# A Minibinder Against Molybdenum Cofactor Biosynthesis Protein B

The binder covered a patch of bacterial molybdenum cofactor biosynthesis protein B formed by two helical segments, a strand and the adjoining loops. This surface mixed charged side chains with a few nonpolar ones.

Target sequence: MKKPLRVAIITVSDKGHRGEREDRSGKYIMQYFEEKGWEITDYEIVPDEKDMISKKLKSISDNEKADLILTTGGTGFSPRDVTPEATDGVIEKKVPGFSEIIRIGGQKKTPRAILSRGVSGIRKKTLIINLPGSIKGVKDSLELIYRPLPHGIDILTGSDTECGQ

Starting minibinder, 78 residues: MSDLDELERFLQRTPELRRIYRKYPHIFWLIRRRGGRRRRRLMRLLLRNLASEADAIGDRAFRREVRRVRRRLRRESQ

Modelled complex:
Amino acid sequence: MKKPLRVAIITVSDKGHRGEREDRSGKYIMQYFEEKGWEITDYEIVPDEKDMISKKLKSISDNEKADLILTTGGTGFSPRDVTPEATDGVIEKKVPGFSEIIRIGGQKKTPRAILSRGVSGIRKKTLIINLPGSIKGVKDSLELIYRPLPHGIDILTGSDTECGQ
Amino acid sequence: MSDLDELERFLQRTPELRRIYRKYPHIFWLIRRRGGRRRRRLMRLLLRNLASEADAIGDRAFRREVRRVRRRLRRESQ
Repeated sequence: MKKPLRVAIITVSDKGHRGEREDRSGKYIMQYFEEKGWEITDYEIVPDEKDMISKKLKSISDNEKADLILTTGGTGFSPRDVTPEATDGVIEKKVPGFSEIIRIGGQKKTPRAILSRGVSGIRKKTLIINLPGSIKGVKDSLELIYRPLPHGIDILTGSDTECGQ
Repeated sequence: MSDLDELERFLQRTPELRRIYRKYPHIFWLIRRRGGRRRRRLMRLLLRNLASEADAIGDRAFRREVRRVRRRLRRESQ
């Protein structure tokens, strides 16, 4: 039976977590997926702490709360930027194409795109993709990665009877 | 007055509650533009986050308000 694809959105931001900054990027992601008919199953702002990020990623994937987790923030060069390391610690299968196209496709619009250390991979039945922190980076990334997501997730979750039954 | 309007007004009562509101204003905006099942899903998401915020700051009145709205939402979905 058909059911909506499910996305969880995790913003990684010390200031956002403290309520000191509006989370424009996370809100853009929420609107993007809501307009495409996905169910938003989680939206949280977590601090730039590796263990807290990893715990949230595992909680969502291990409890099957979403088919897709998108993070935004914490992928740059700052000493506080640890989202890729937190994500690497929880993924079971690497799926590097998403993070590769975000960098390579993104650089055509913004040279700084190649400075992103974002990663992408699978844990259990959940796909996890790190997005840049800026709203422009998020917009560019979503346009680059969206088209294959519904099909890839159908395969991952067994909605395609050929793959998961 | 809608449950959403009541929650938004409640979150204006103190500087601490206003900081919490600042984390979620787009969810309030989005809920107002939806009806039916999509509105109910977004309301559940908002209330879960607000429950977590109420627990984190130890605000009993806030916790009670979130619980009241959650109960009302459950009755409406039956």

All structures and outcomes described here were predicted by a model, and none was measured.

The binder met the patch mainly through its second and third helices. A script made each variant from the parent sequence, meaning the best design up to that point. Residues belong to the binder unless marked as the target's.

## The arginines along the interface

The variant with p.Arg38His and p.Arg48Tyr scored far below the parent sequence. In helix 3, Arg38 had formed a salt bridge with target Glu34 and a hydrogen bond to its backbone. Arg48 had paired with target Asp42 and bonded to the backbone of target Thr41. Afterwards, the binder could not be placed reliably. Losing long, positive side chains beside acidic residues was a likely cause, though neither change was tested alone.

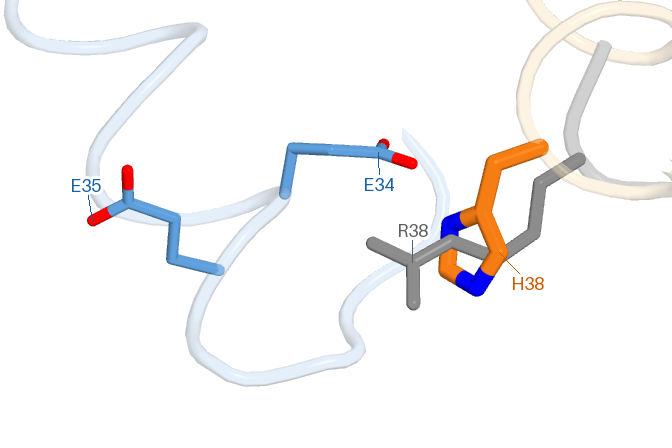
The p.Arg38His change near target Glu34 and Glu35, with the old side chain gray, the new one orange and the target's residues blue. The close-ups each come from a single predicted structure, whose polar contacts are dashed; the description keeps to bonds found in a majority of the models.

With p.Arg22Glu and p.Arg38Ile, predicted binding was much weaker. Arg22, in helix 2, had only grazed target Gly19, Arg21 and Glu22, and the variant yielded no dependable complex. Isoleucine could not reproduce the polar bonds of Arg38, and the new glutamate may also have been repelled by the target's acidic loop.

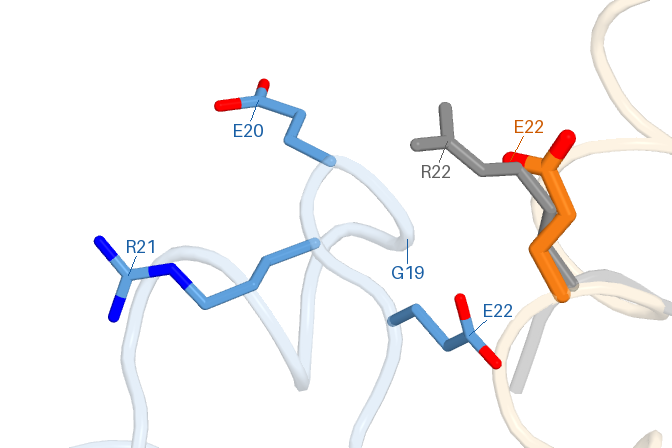
The p.Arg22Glu change beside target Gly19, Glu20, Arg21 and Glu22.

Combining p.Arg19Ser with p.Arg34His gave a design that scored far below the parent sequence. Arg19, in helix 2, had brushed target Arg18 and Gly19, while Arg34, in the loop before helix 3, had formed a salt bridge with target Glu34. The binder's position became uncertain, perhaps because histidine, shorter and mostly neutral, could not sustain that bridge.

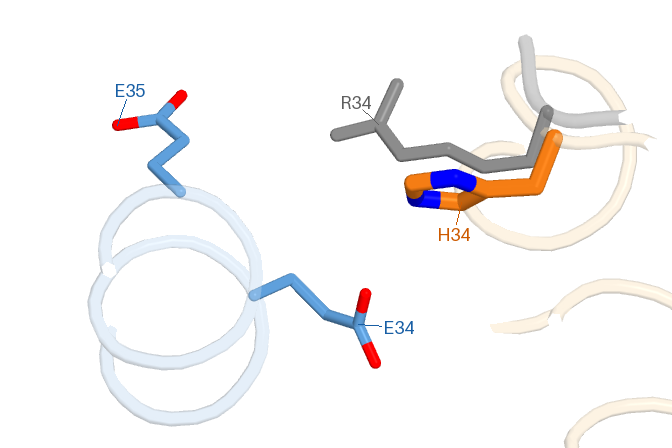
The p.Arg34His change with target Glu34 and Glu35.

Predicted binding was also much weaker with p.Arg22Asn and p.Asn49Trp. Asn49, in helix 3, had hydrogen-bonded to the backbone of target Tyr43, and no trustworthy arrangement emerged for the variant. A bulky indole may have fitted poorly against the strand, but its effect could not be separated from the loss of Arg22.

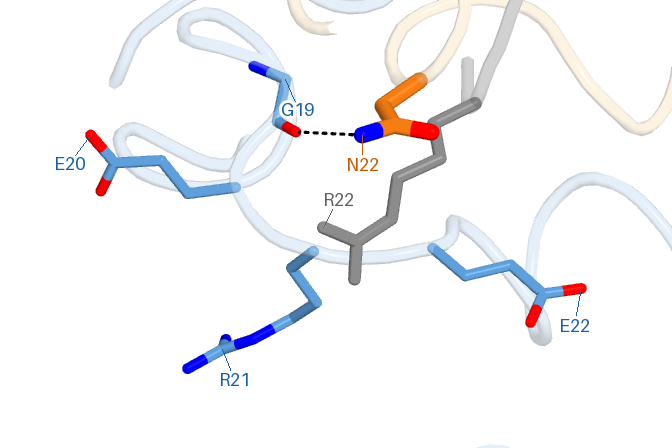
The p.Arg22Asn change beside the target loop from Gly19 to Glu22.

## Around target Met30 and Tyr43

The single change p.Tyr24Trp scored below the parent sequence. Tyr24, in helix 2, had rested against target Tyr43. With tryptophan the complex was no longer modelled with confidence, which suggested that the larger ring was hard to accommodate.

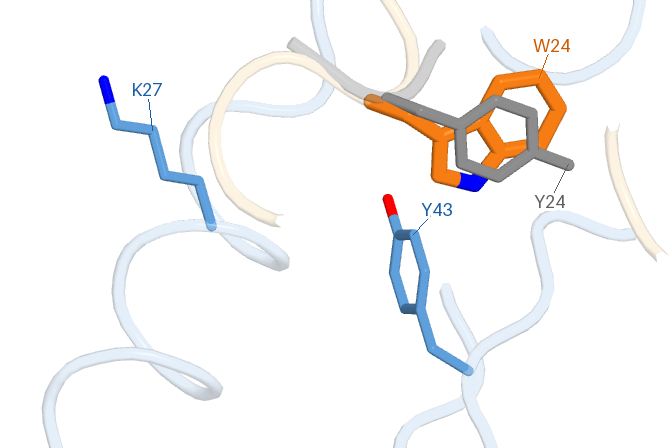
The p.Tyr24Trp change near target Lys27 and Tyr43.

With p.Pro25Gly, predicted binding was much stronger, and this variant became the parent sequence. Neither residue made lasting contact with the target, although Arg19 now settled against target Gly19. The contacts explained little of so large a gain. Replacing rigid proline with flexible glycine may have let helix 2 seat itself better.

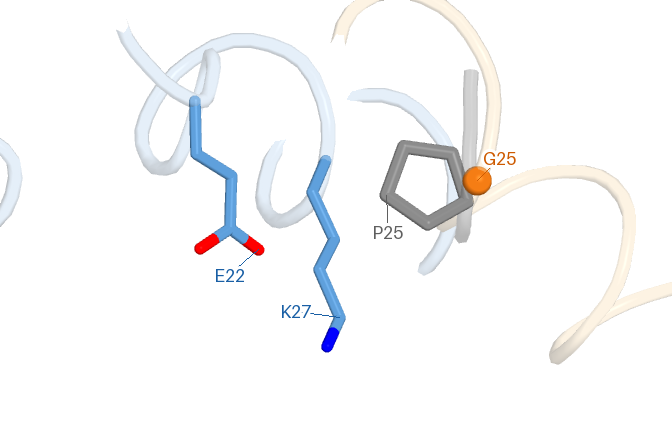
The p.Pro25Gly change with target Glu22 and Lys27.

The p.Leu42Met variant scored below this new parent sequence. Leu42, in helix 3, had leaned on target Glu34, whereas methionine only skimmed target Met30 and Glu34. His26 gained a hydrogen bond to target Tyr43 but left target Met30, and Leu30 shifted from target Glu34 to Gln31. Branched leucine probably supported the surrounding packing better than the more flexible methionine.

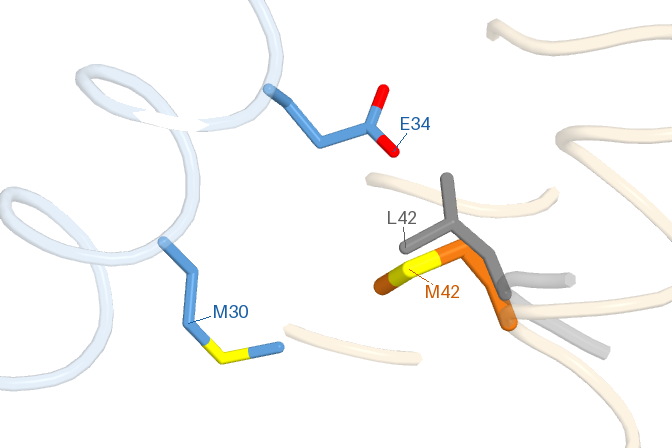
The p.Leu42Met change beside target Met30 and Glu34.

Introducing p.His26Trp weakened predicted binding. At this helix 2 position, tryptophan touched target Lys27, Met30 and Tyr43, as histidine had. However, Ile27, Trp29 and Leu30 lost their respective contacts with target Met30, Gln31 and Glu34, as though the large ring had propped the helix away.

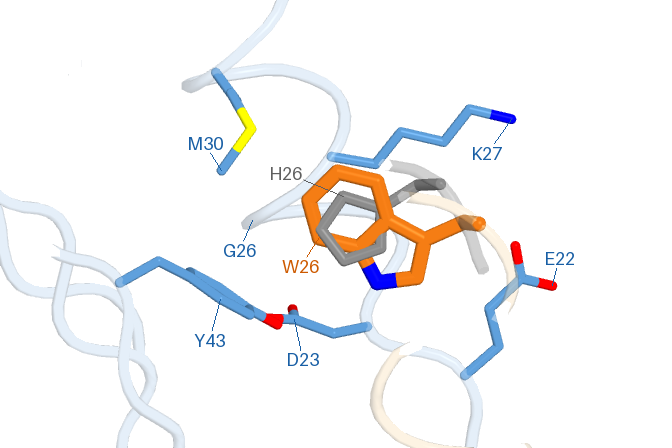
The p.His26Trp change among target residues including Lys27, Met30 and Tyr43.

The variant carrying p.His26Phe and p.Glu65Ala scored above the parent sequence, and both changes were kept. Phe26 retained the contacts with target Lys27, Met30 and Tyr43 without costing its neighbours theirs. A single nonpolar ring plausibly suited the methionine, the tyrosine and the lysine's hydrocarbon stem. Position 65, in helix 4, had no persistent target contact before or after, but a contribution from it could not be excluded.

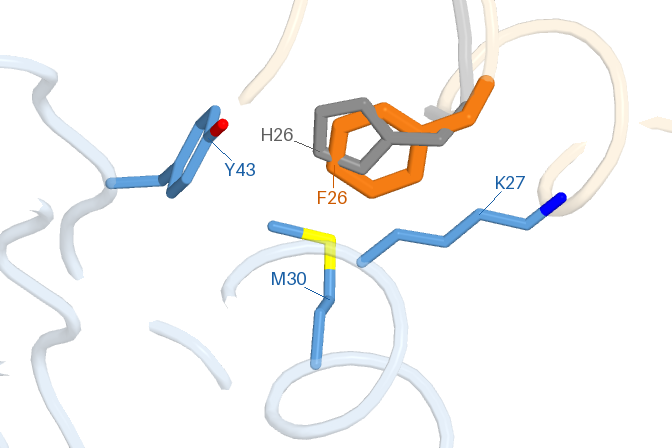
The p.His26Phe change with target Lys27, Met30 and Tyr43.

## Target His17, Gln31 and Glu34

Together, p.Lys23Thr and p.Arg34His made predicted binding much weaker. Lys23, in helix 2, had hydrogen-bonded to the backbone of target His17 and lain against target His17, Gly19 and Ile45. Arg34 had by then formed salt bridges with target Glu34 and Glu35. The variant had no reliable placement, possibly because the shorter residues loosened two separate parts of the interface at once.

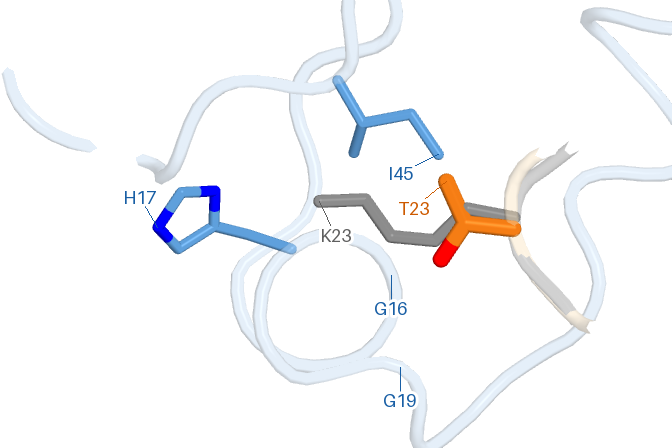
The p.Lys23Thr change near target Gly16, His17, Gly19 and Ile45.

The change p.Trp29Asp strengthened predicted binding and was carried forward. Trp29, in helix 2, had covered target Gln31. Aspartate made no regular contact with the target, and Leu30 reached target Gln31 instead. The large aromatic group was apparently dispensable, although this exchange of contacts did not clearly explain the gain.

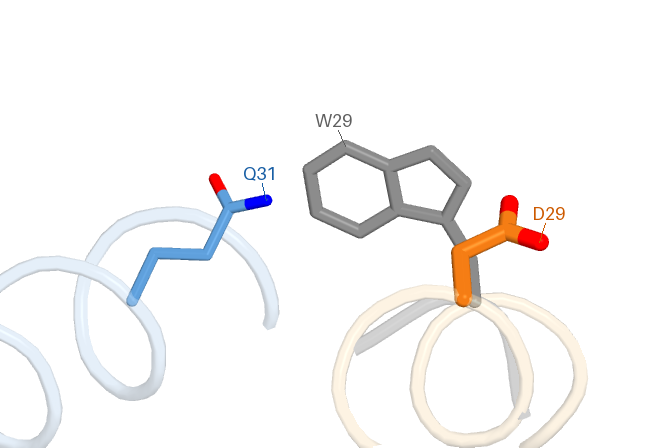
The p.Trp29Asp change with target Gln31.

With p.Arg38Lys, the design scored below the parent sequence. Lysine kept the positive charge but scarcely reached target Glu34, losing both the salt bridge and the backbone hydrogen bond. Leu42 also came away from that glutamate. The position seemed to need arginine's longer reach and branched guanidinium group, which can engage a side chain and backbone together.

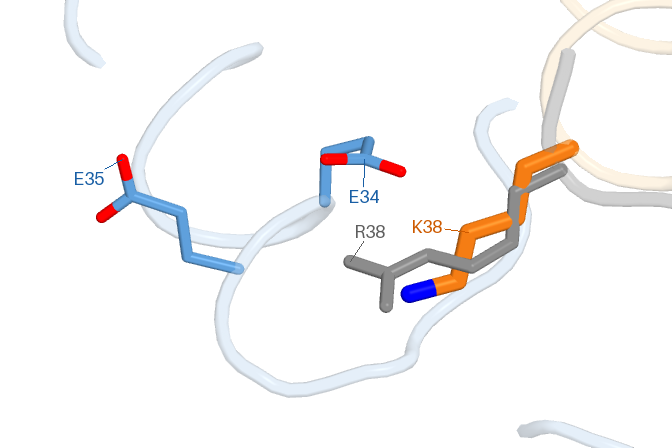
The p.Arg38Lys change beside target Glu34 and Glu35.

## The target strand and the loop after His17

The p.Tyr24Gln variant scored level with the parent sequence and was not adopted. Glutamine still lay against target Tyr43. Ile27 lost its contact with that ring, while Arg41 gained one with target Pro4. Read alongside the tryptophan variant, this suggested that fitting the space at position 24 mattered more than being aromatic.

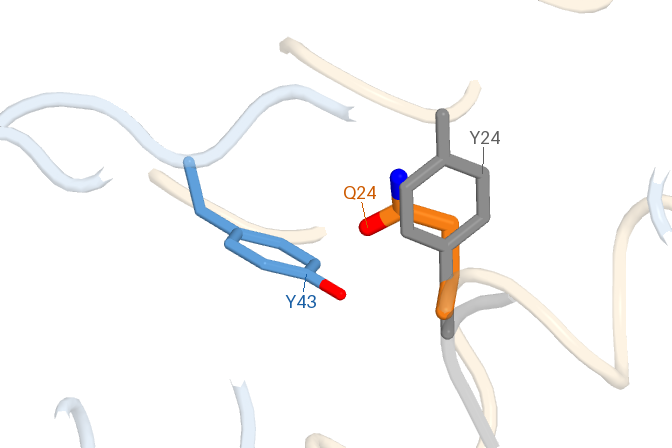
The p.Tyr24Gln change next to target Tyr43.

Predicted binding was much weaker after p.Phe26Pro. Proline touched target Asp23 and Lys27 but gave up target Met30 and Tyr43. Arg19 left target Gly19, Arg22 moved from target Arg21 and Glu22 to Glu20, and Asp29 came close to the likewise negative target Glu22. Proline, which cannot donate a backbone hydrogen bond, probably distorted helix 2 as well as removing the aromatic packing.

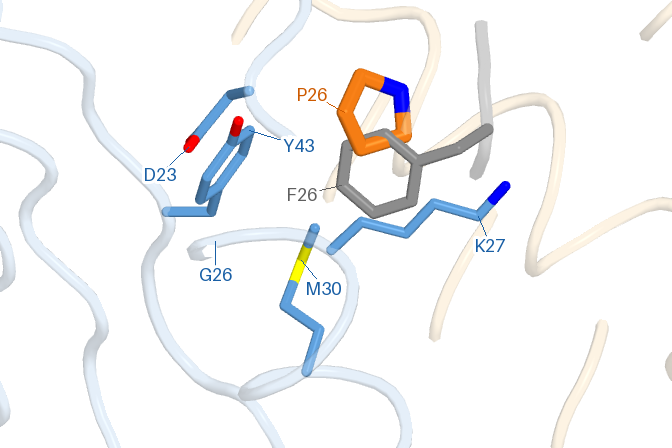
The p.Phe26Pro change among target Asp23, Gly26, Lys27, Met30 and Tyr43.

The pair p.Arg22Asn and p.Leu45Phe scored far below the parent sequence. Leu45, in helix 3, had nestled among target Met30, Ile40, Asp42 and Tyr43, whereas phenylalanine lay along target Ile40, Thr41 and Asp42. Asn22 lost the arginine's hold on target Arg21 and Glu22. Lys23 also abandoned target His17 and Gly19, turning to target Tyr43 and Glu44. Either change could have driven this rearrangement.

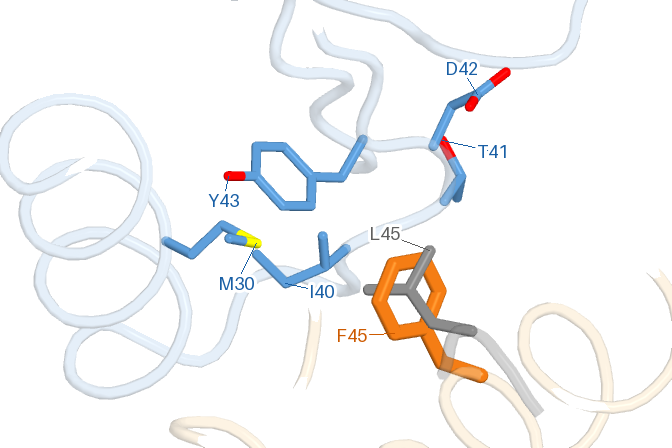
The p.Leu45Phe change with target Met30, Ile40, Thr41, Asp42 and Tyr43.

On its own, p.Lys23Leu left predicted binding much weaker. Leucine lost the hydrogen bond to the backbone of target His17 and made only glancing contacts nearby, while Arg19 and Arg22 came off the target loop. Lysine's long stem and amino tip had probably held this end of helix 2 in place.

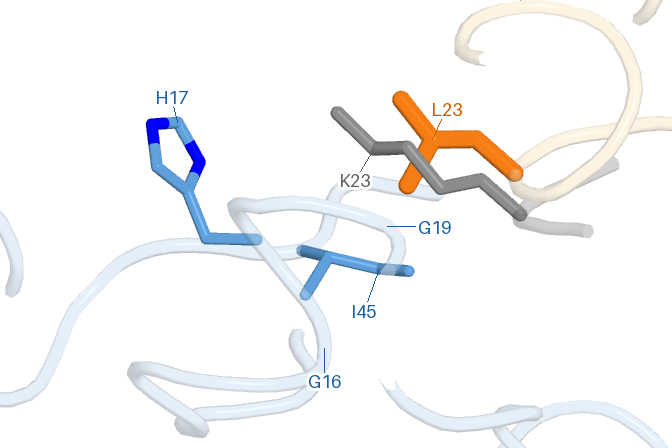
The p.Lys23Leu change near target Gly16, His17, Gly19 and Ile45.

## The whole interface

The best design carried p.Pro25Gly, p.His26Phe, p.Trp29Asp and p.Glu65Ala. It scored far above the starting design, and its interface was predicted with confidence.

Final sequence: MSDLDELERFLQRTPELRRIYRKYGFIFDLIRRRGGRRRRRLMRLLLRNLASEADAIGDRAFRRAVRRVRRRLRRESQ

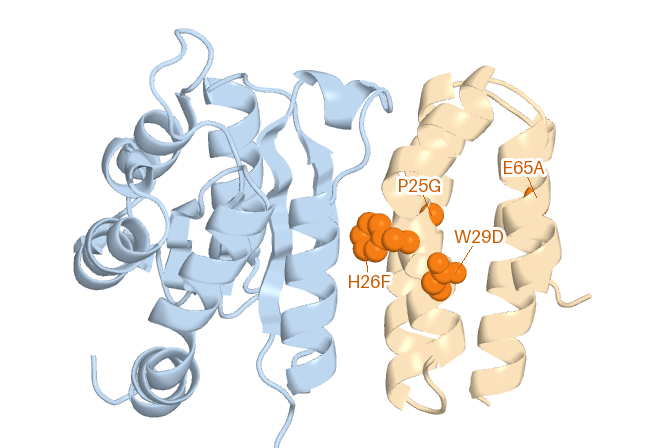
The final complex, with the target pale blue, the binder pale orange and the side chains that differ from the start as orange spheres.

The predictions favored a nonpolar centre, with Phe26, Ile27, Leu30 and Leu45 gathered around target Met30 and Tyr43, and leucine at position 42. Around it they favored side chains that bonded to the target's backbone: Lys23 to His17, Arg38 to Glu34, Arg48 to Thr41 and Asn49 to Tyr43. Arg34 and Arg38 supplied positive charge for target Glu34, as Arg41 did for target Glu39. Among these polar residues, only Lys23 and Arg38 were tested by single changes.

The predictions also preferred glycine to proline at position 25 and aspartate to tryptophan at 29, and accepted tyrosine or glutamine at 24. They disfavored tryptophan at 24 or 26, proline at 26, methionine at 42, and shorter replacements for Lys23 and Arg38.